Mutating a nanobody against a Bosea transposase domain protein

The target was a transposase DDE domain-containing protein from Bosea, possibly a single domain of it: MNAVALESFNTWIGWAQCDLRSLPTADEAPKSRSLLLSTARHSVRHALVAANKLGCSARKALCLRVLNWIAADMRRLPS

The starting nanobody, numbered sequentially rather than by an antibody scheme: QVQLQESGGGLVQAGGSLRLSCAASGSTSGIRYMGWYRQAPGKEREFVATISRFGLTLYADSVKGRFTISRDNAKNTVYLQMNSLKPEDTAVYYCAVSEGGFSEDSGSYDYWGQGTQVTVSS

All structures and binding outcomes described here were computed, and none was measured.

The first step was R53I, in the nanobody's CDR2, where Arg53 lay against the target's Trp15. Predicted affinity rose, and the variant became the working design. Ile53 kept the tryptophan contact, perhaps suiting that ring better as a compact, uncharged group. Nearby packing also shifted, with the binder's Tyr33 reaching target Thr39 and its Phe54 trading target Trp15 for His46.

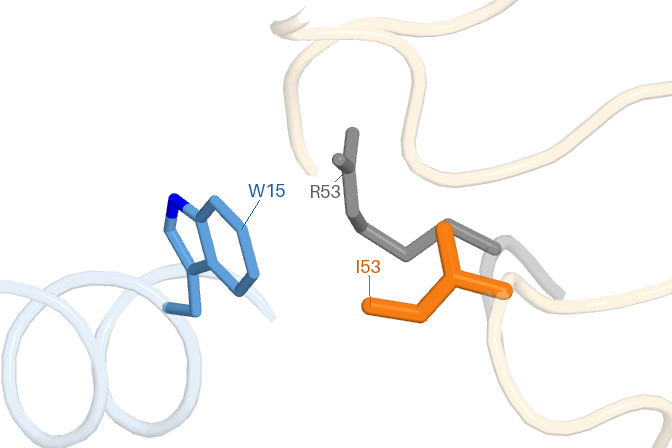
R53I beside target Trp15, with the old side chain in gray, the new one in orange and the target's residues in blue. In every panel, a dashed line is a polar contact in that particular model; some don't hold up in repeat predictions, and the text doesn't count them.

Next came Y33R in CDR1. Tyr33 hydrogen-bonded to the target's Asp19 and rested against its Leu35, Leu36 and Thr39. The variant was predicted to bind far worse, and no reliable pose emerged. Arginine can pair with aspartate, but it was probably a poor substitute for a ring lying on leucines.

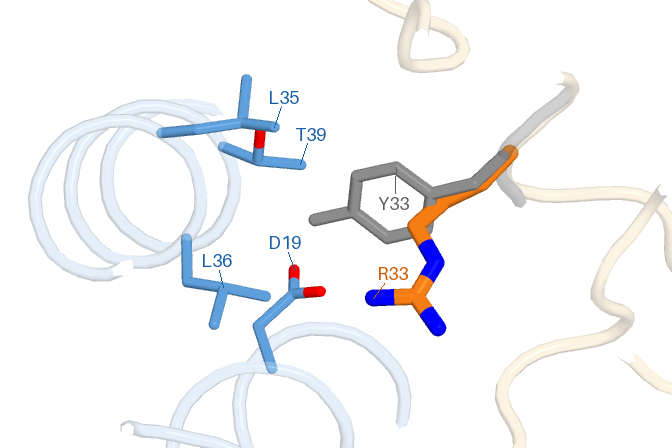
Y33R laid onto the earlier design's pose, with target Asp19, Leu35, Leu36 and Thr39.

L56K changed a CDR2 leucine that touched the target's Ser38. Predicted affinity fell sharply, and the nanobody could not be placed with confidence. Lysine may have brought a charge to a spot with no acidic partner to offset it.

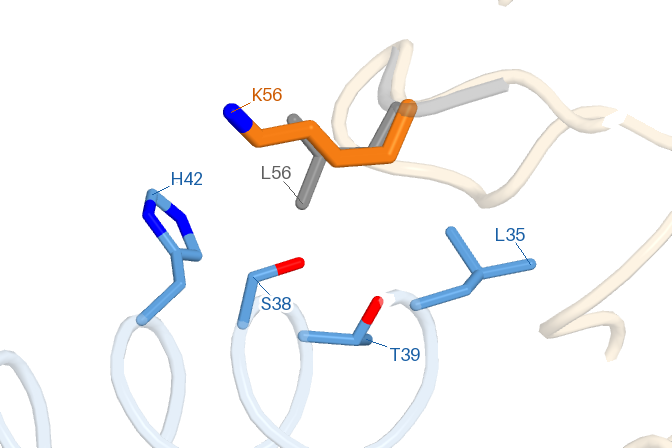
L56K with target Leu35, Ser38, Thr39 and His42.

The mutation R32F replaced a CDR1 arginine that lay on the target's Trp15, hydrogen-bonded to that residue's backbone and formed a salt bridge with target Asp19. Binding was predicted to be much worse, with the pose left uncertain. Phenylalanine can pack against tryptophan but has no polar group, so it presumably left the aspartate short of a partner.

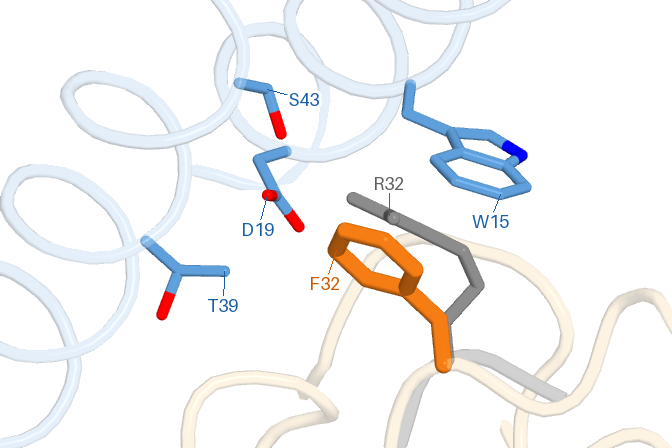
R32F with target Trp15, Asp19, Thr39 and Ser43.

In CDR2, S52L altered a serine sitting against the target's Thr39. Predicted affinity dropped steeply, and no dependable complex was obtained. The space there may be too tight for leucine, which also lacks serine's hydroxyl.

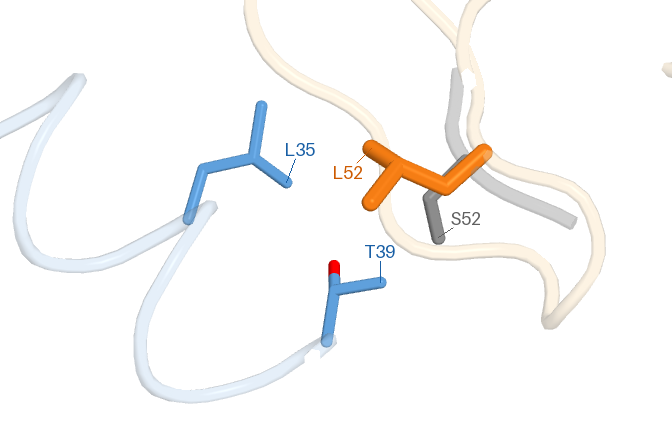
S52L laid onto the earlier design's pose, with target Leu35 and Thr39.

Y33N returned to the tyrosine that linked the target's Asp19 with its Leu35, Leu36 and Thr39. This variant was predicted to bind far worse and had no trustworthy pose. Asparagine can form hydrogen bonds, but is probably too short and polar to both reach the aspartate and cover the leucines.

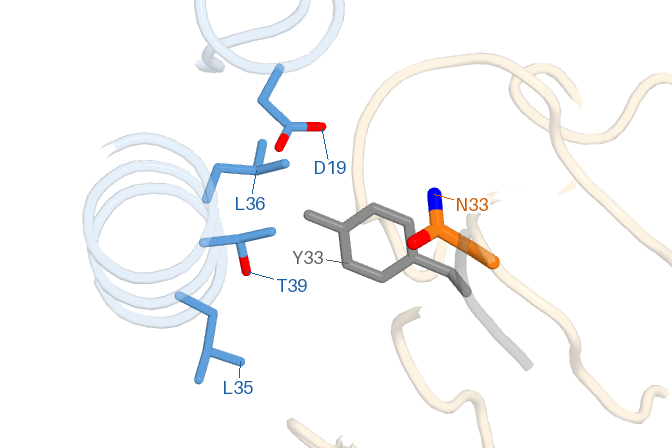
Y33N with target Asp19, Leu35, Leu36 and Thr39.

The following step, G101S, was in CDR3, where Gly101 only grazed the target's Cys18, Asp19 and Ser22. The nanobody was predicted to bind better, and the mutation joined R53I in the working design. Ser101 settled against Cys18 and hydrogen-bonded to Asp19, while the binder's Leu56 regained a contact with target Thr39. A small hydroxyl side chain seemed to fill a gap and give the aspartate another donor.

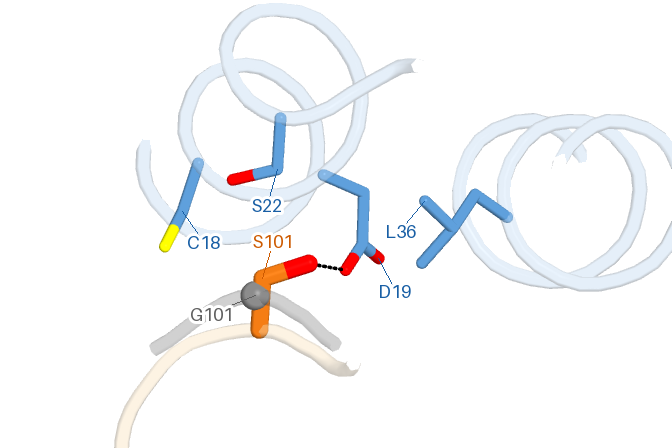
G101S with target Cys18, Asp19, Ser22 and Leu36.

Y33H exchanged one ring for another at the position contacting the target's Asp19, Leu35, Leu36 and Thr39. Predicted affinity fell a long way, and the binding geometry was unresolved. Histidine is smaller and more polar than tyrosine. Together with the arginine and asparagine results, this suggested that the site needs both a broad nonpolar face and a well-placed hydroxyl.

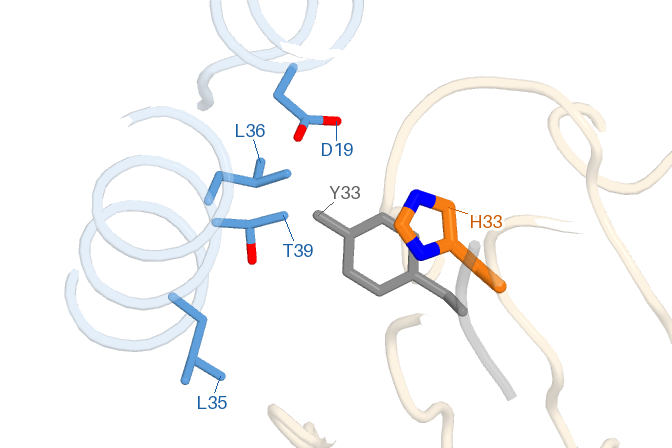
Y33H with target Asp19, Leu35, Leu36 and Thr39.

With F54T, the change was to a CDR2 phenylalanine nestled among the target's Trp12, Thr39, His42, Ser43 and His46. The variant was predicted to bind much worse. Thr54 touched only His42, and the binder's Ser101 lost its hydrogen bond to target Asp19. Threonine likely left much of the pocket empty, loosening the fit elsewhere too.

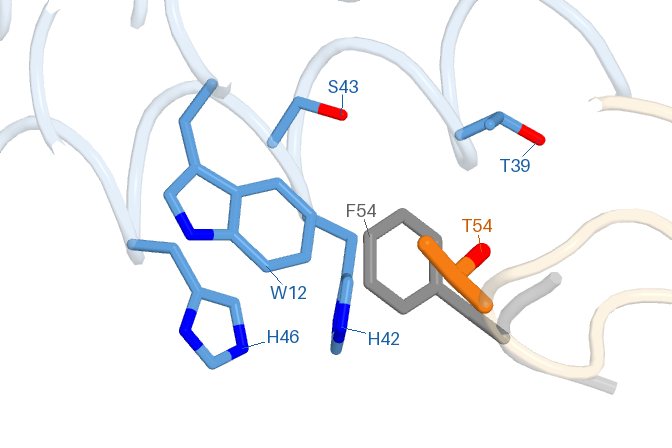
F54T with target Trp12, Thr39, His42, Ser43 and His46.

Y33A, S52N and L56I were then made together. Tyr33 bridged the target's Asp19 and leucine patch, Ser52 touched target Thr39, and Leu56 lay on target Ser38 and Thr39. Predicted affinity plunged, with no credible pose. Losing the tyrosine ring was a plausible cause given the earlier steps, but the mutations could not be judged separately.

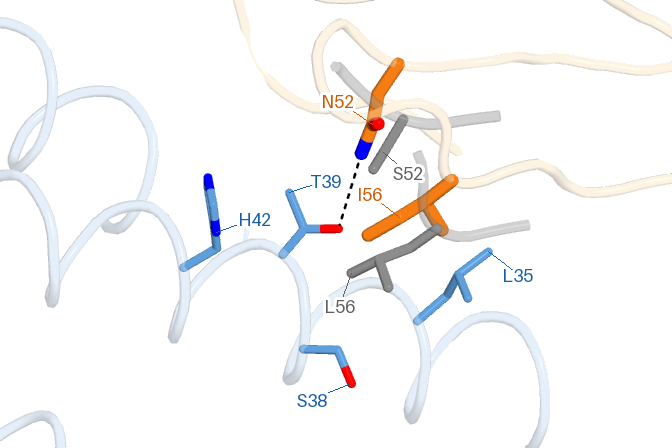
L56I and S52N with target Leu35, Ser38, Thr39 and His42.

S101M replaced the serine that touched the target's Cys18 and hydrogen-bonded to its Asp19. Predicted affinity fell, so serine stayed. Met101 lost both interactions and lay against target Ser22 instead, while the binder's Tyr33 lost some packing. Methionine has no hydroxyl and was probably too long for the gap.

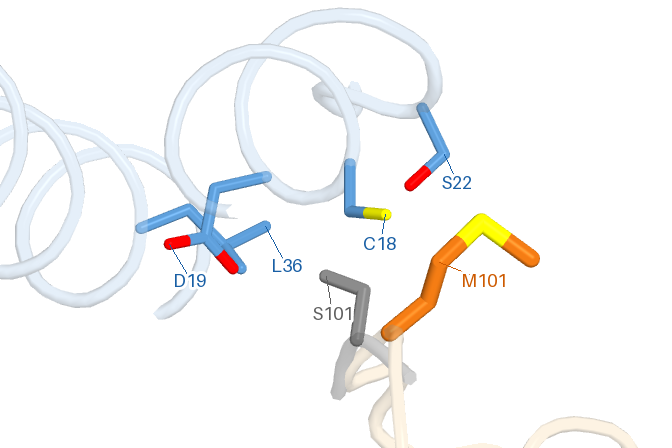
S101M with target Cys18, Asp19, Ser22 and Leu36.

Another step paired F54W with L58R, both in CDR2. Phe54 filled the pocket by the target's Trp12 and His42, and Leu58 rested on target Lys31, Ser32 and Leu35. The pair was predicted to bind far worse and yielded no reliable complex. Tryptophan may have overfilled the pocket, or arginine may have been repelled by the target lysine; neither was tested alone.

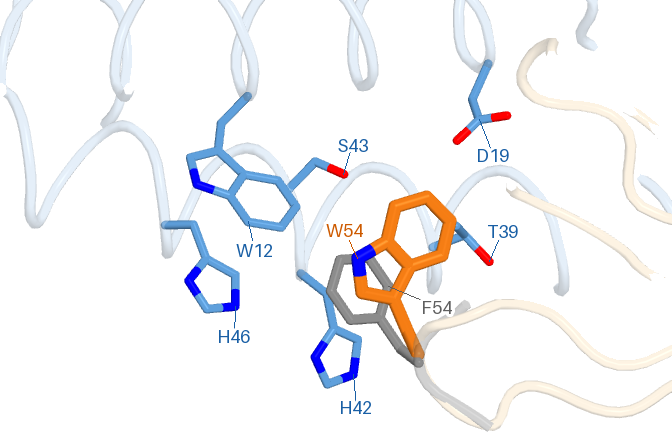
F54W laid onto the earlier design's pose, with target Trp12, Asp19, Thr39, His42, Ser43 and His46.

F54L was combined with S101G, changing the same pocket phenylalanine and the serine bonded to the target's Asp19. A large fall in predicted affinity followed. Leu54 touched only target His42, Gly101 merely brushed the surface, and the binder's Arg32 lost its hydrogen bond to the backbone of target Trp15. Both mutations removed contacts, so both may have contributed.

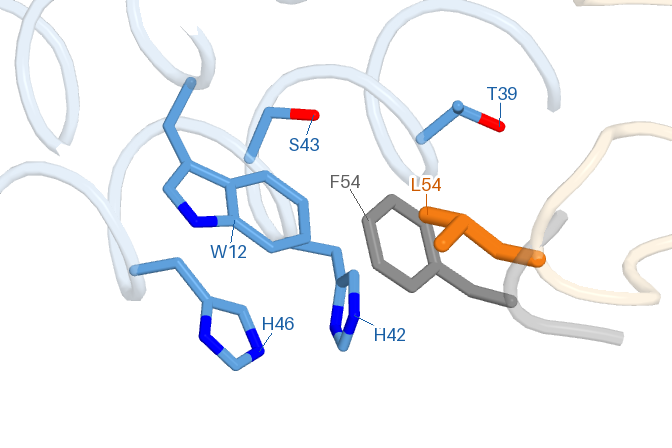
F54L with target Trp12, Thr39, His42, Ser43 and His46.

I53G, L56N and F102I came as a set. Ile53 lay on the target's Trp15, Leu56 on its Ser38 and Thr39, and Phe102, in CDR3, on its Leu35. The design was predicted to bind far worse, and its placement was uncertain. Each mutation reduced nonpolar surface, a possible explanation that singles out none of them.

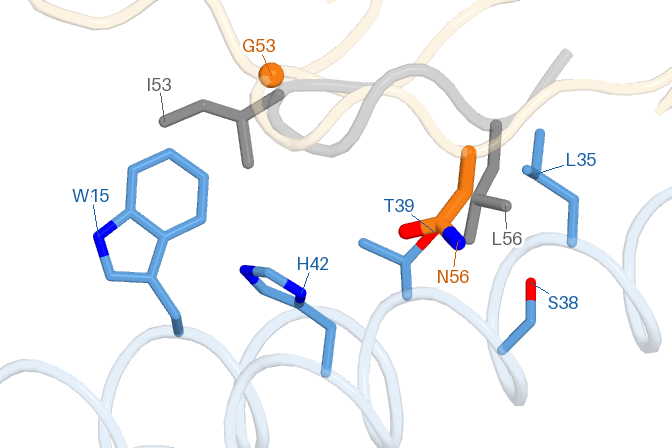
L56N and I53G with target Trp15, Leu35, Ser38, Thr39 and His42.

The next combination was F54S, L58I and G100N. Phe54 occupied its pocket, Leu58 touched the target's Lys31, Ser32 and Leu35, and Gly100, in CDR3, scarcely reached target Cys18. Predicted affinity fell heavily, leaving no convincing pose. Serine in the pocket could account for this, as the threonine result suggested, though the other mutations may have played a part.

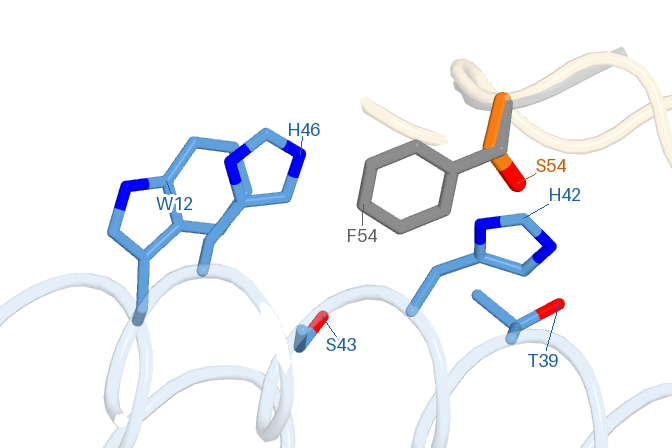
F54S laid onto the earlier design's pose, with target Trp12, Thr39, His42, Ser43 and His46.

S101Q put a longer polar side chain in place of the serine contacting the target's Cys18 and Asp19. The variant was predicted to bind worse. Like methionine, Gln101 touched target Ser22 and gave up the serine's contacts. Since glutamine can donate hydrogen bonds, polarity alone did not seem enough, and the donor apparently had to be short.

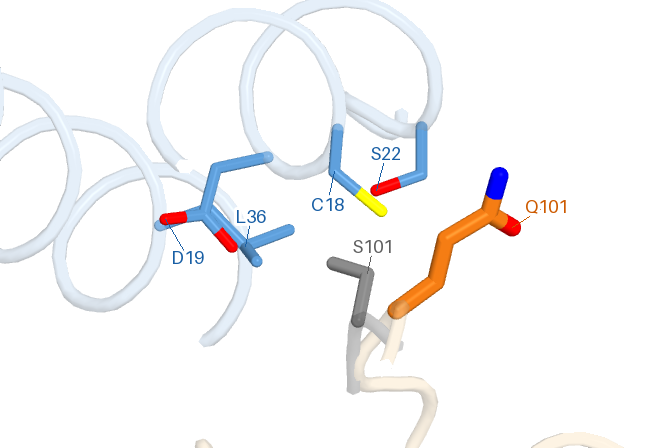
S101Q with target Cys18, Asp19, Ser22 and Leu36.

F54L was then made by itself, at the ring surrounded by the target's Trp12, Thr39, His42, Ser43 and His46. Predicted binding was far worse, even with the binder's Ser101 in place. Leu54 still touched Trp12, Thr39 and His42 but not Ser43 or His46, and the binder's Tyr33 lost some packing. The pocket appeared to need phenylalanine's flat shape and reach as well as its hydrophobicity.

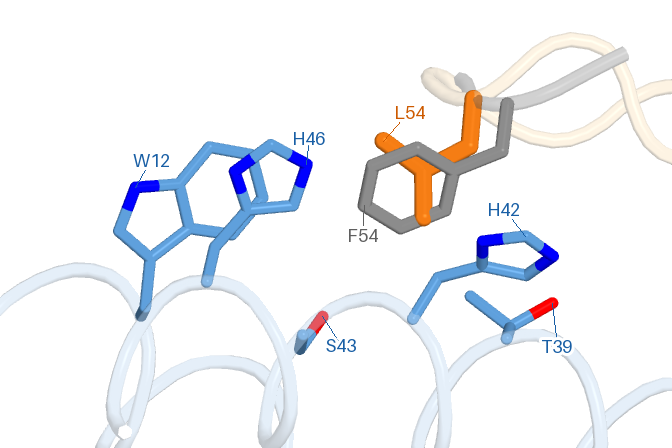
F54L alone, with target Trp12, Thr39, His42, Ser43 and His46.

I53Y, L56I and G107S were introduced together. Ile53 touched the target's Trp15, Leu56 lay on its Ser38 and Thr39, and Gly107, in CDR3, had no lasting contact. Predicted affinity rose, and all three entered the working design. Tyr53 contacted both Trp12 and Trp15 of the target, Ile56 lay against its Leu35, Ser38 and His42, and Ser107 still made no steady contact. The binder's Ser52 gained a hydrogen bond to target Thr39, although some packing was lost elsewhere. Wider aromatic contact was a plausible benefit, but no mutation was isolated. The result also suggested that L56I was not the main problem in the earlier set containing Y33A.

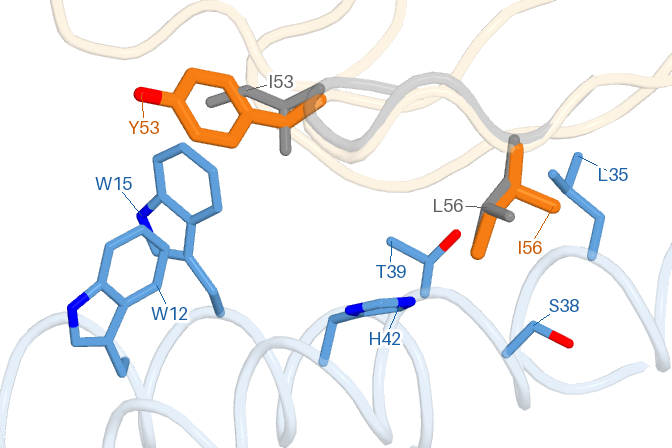
L56I and I53Y with target Trp12, Trp15, Leu35, Ser38, Thr39 and His42.

I31L and R32H changed neighboring CDR1 residues. Ile31 only skimmed the target's Trp15, while Arg32 touched target Trp15 and Cys18, bonded to the Trp15 backbone and formed the salt bridge with target Asp19. The pair was predicted to bind better and was kept. Leu31 remained peripheral. His32 gave up the salt bridge, backbone bond and Cys18 contact, but lay on Trp15 and hydrogen-bonded to Asp19. The binder's Tyr33, Phe54 and Ser101 regained packing on target Thr39, Trp15 and Cys18, respectively. Histidine may have fitted where phenylalanine had not because its ring carries a donor, though the credit could not be divided between the mutations.

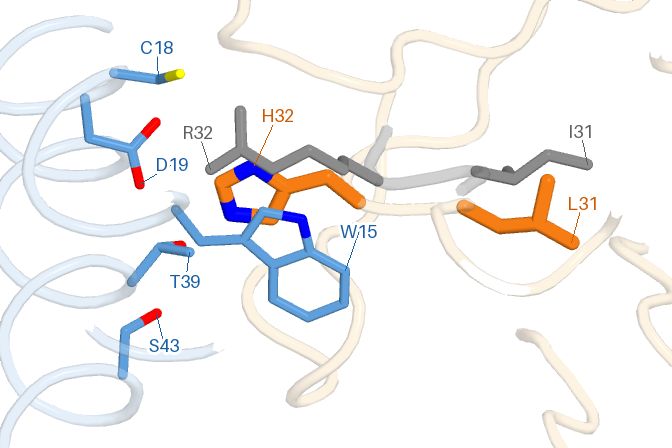
R32H and I31L with target Trp15, Cys18, Asp19, Thr39 and Ser43.

This was the best design overall, with a confidently modelled interface and far better predicted binding than the start. It carried I31L, R32H, R53Y, L56I, G101S and G107S: QVQLQESGGGLVQAGGSLRLSCAASGSTSGLHYMGWYRQAPGKEREFVATISYFGITLYADSVKGRFTISRDNAKNTVYLQMNSLKPEDTAVYYCAVSEGSFSEDSSSYDYWGQGTQVTVSS

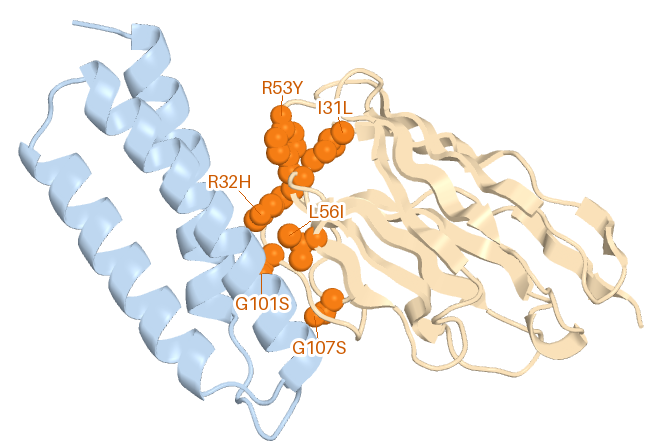
The whole final complex, with the target in pale blue, the binder in pale orange and the side chains that differ from the start as orange spheres.

On this helical face of the target, the predictions favored aromatic packing alongside well-placed hydrogen-bond donors. The binder's Tyr33 and Phe54 carried the interface, and every replacement tried at either lowered predicted affinity greatly. Position 33 favored tyrosine, which joined the target's Asp19 to the surface around its Leu35. Position 54 favored phenylalanine, which filled the pocket between the target's Trp12, His42 and His46. Target Asp19 also drew donors from binder positions 32, with histidine or arginine, and 101, with serine.

Around this core, the predictions favored an uncharged packing residue at binder position 53, against the target's tryptophans, a small serine at 52 and a branched aliphatic residue at 56. The binder's Leu58 and Phe102 touched target Leu35, and its framework Asp61 paired with target Lys31, but none was tested alone; nor was its Lys64, which left a like charge near that lysine. The changes to avoid, by these predictions, were replacing Tyr33, shrinking Phe54, removing the donor at 32, adding bulk at 52, placing lysine at 56 and lengthening the side chain at 101 beyond serine.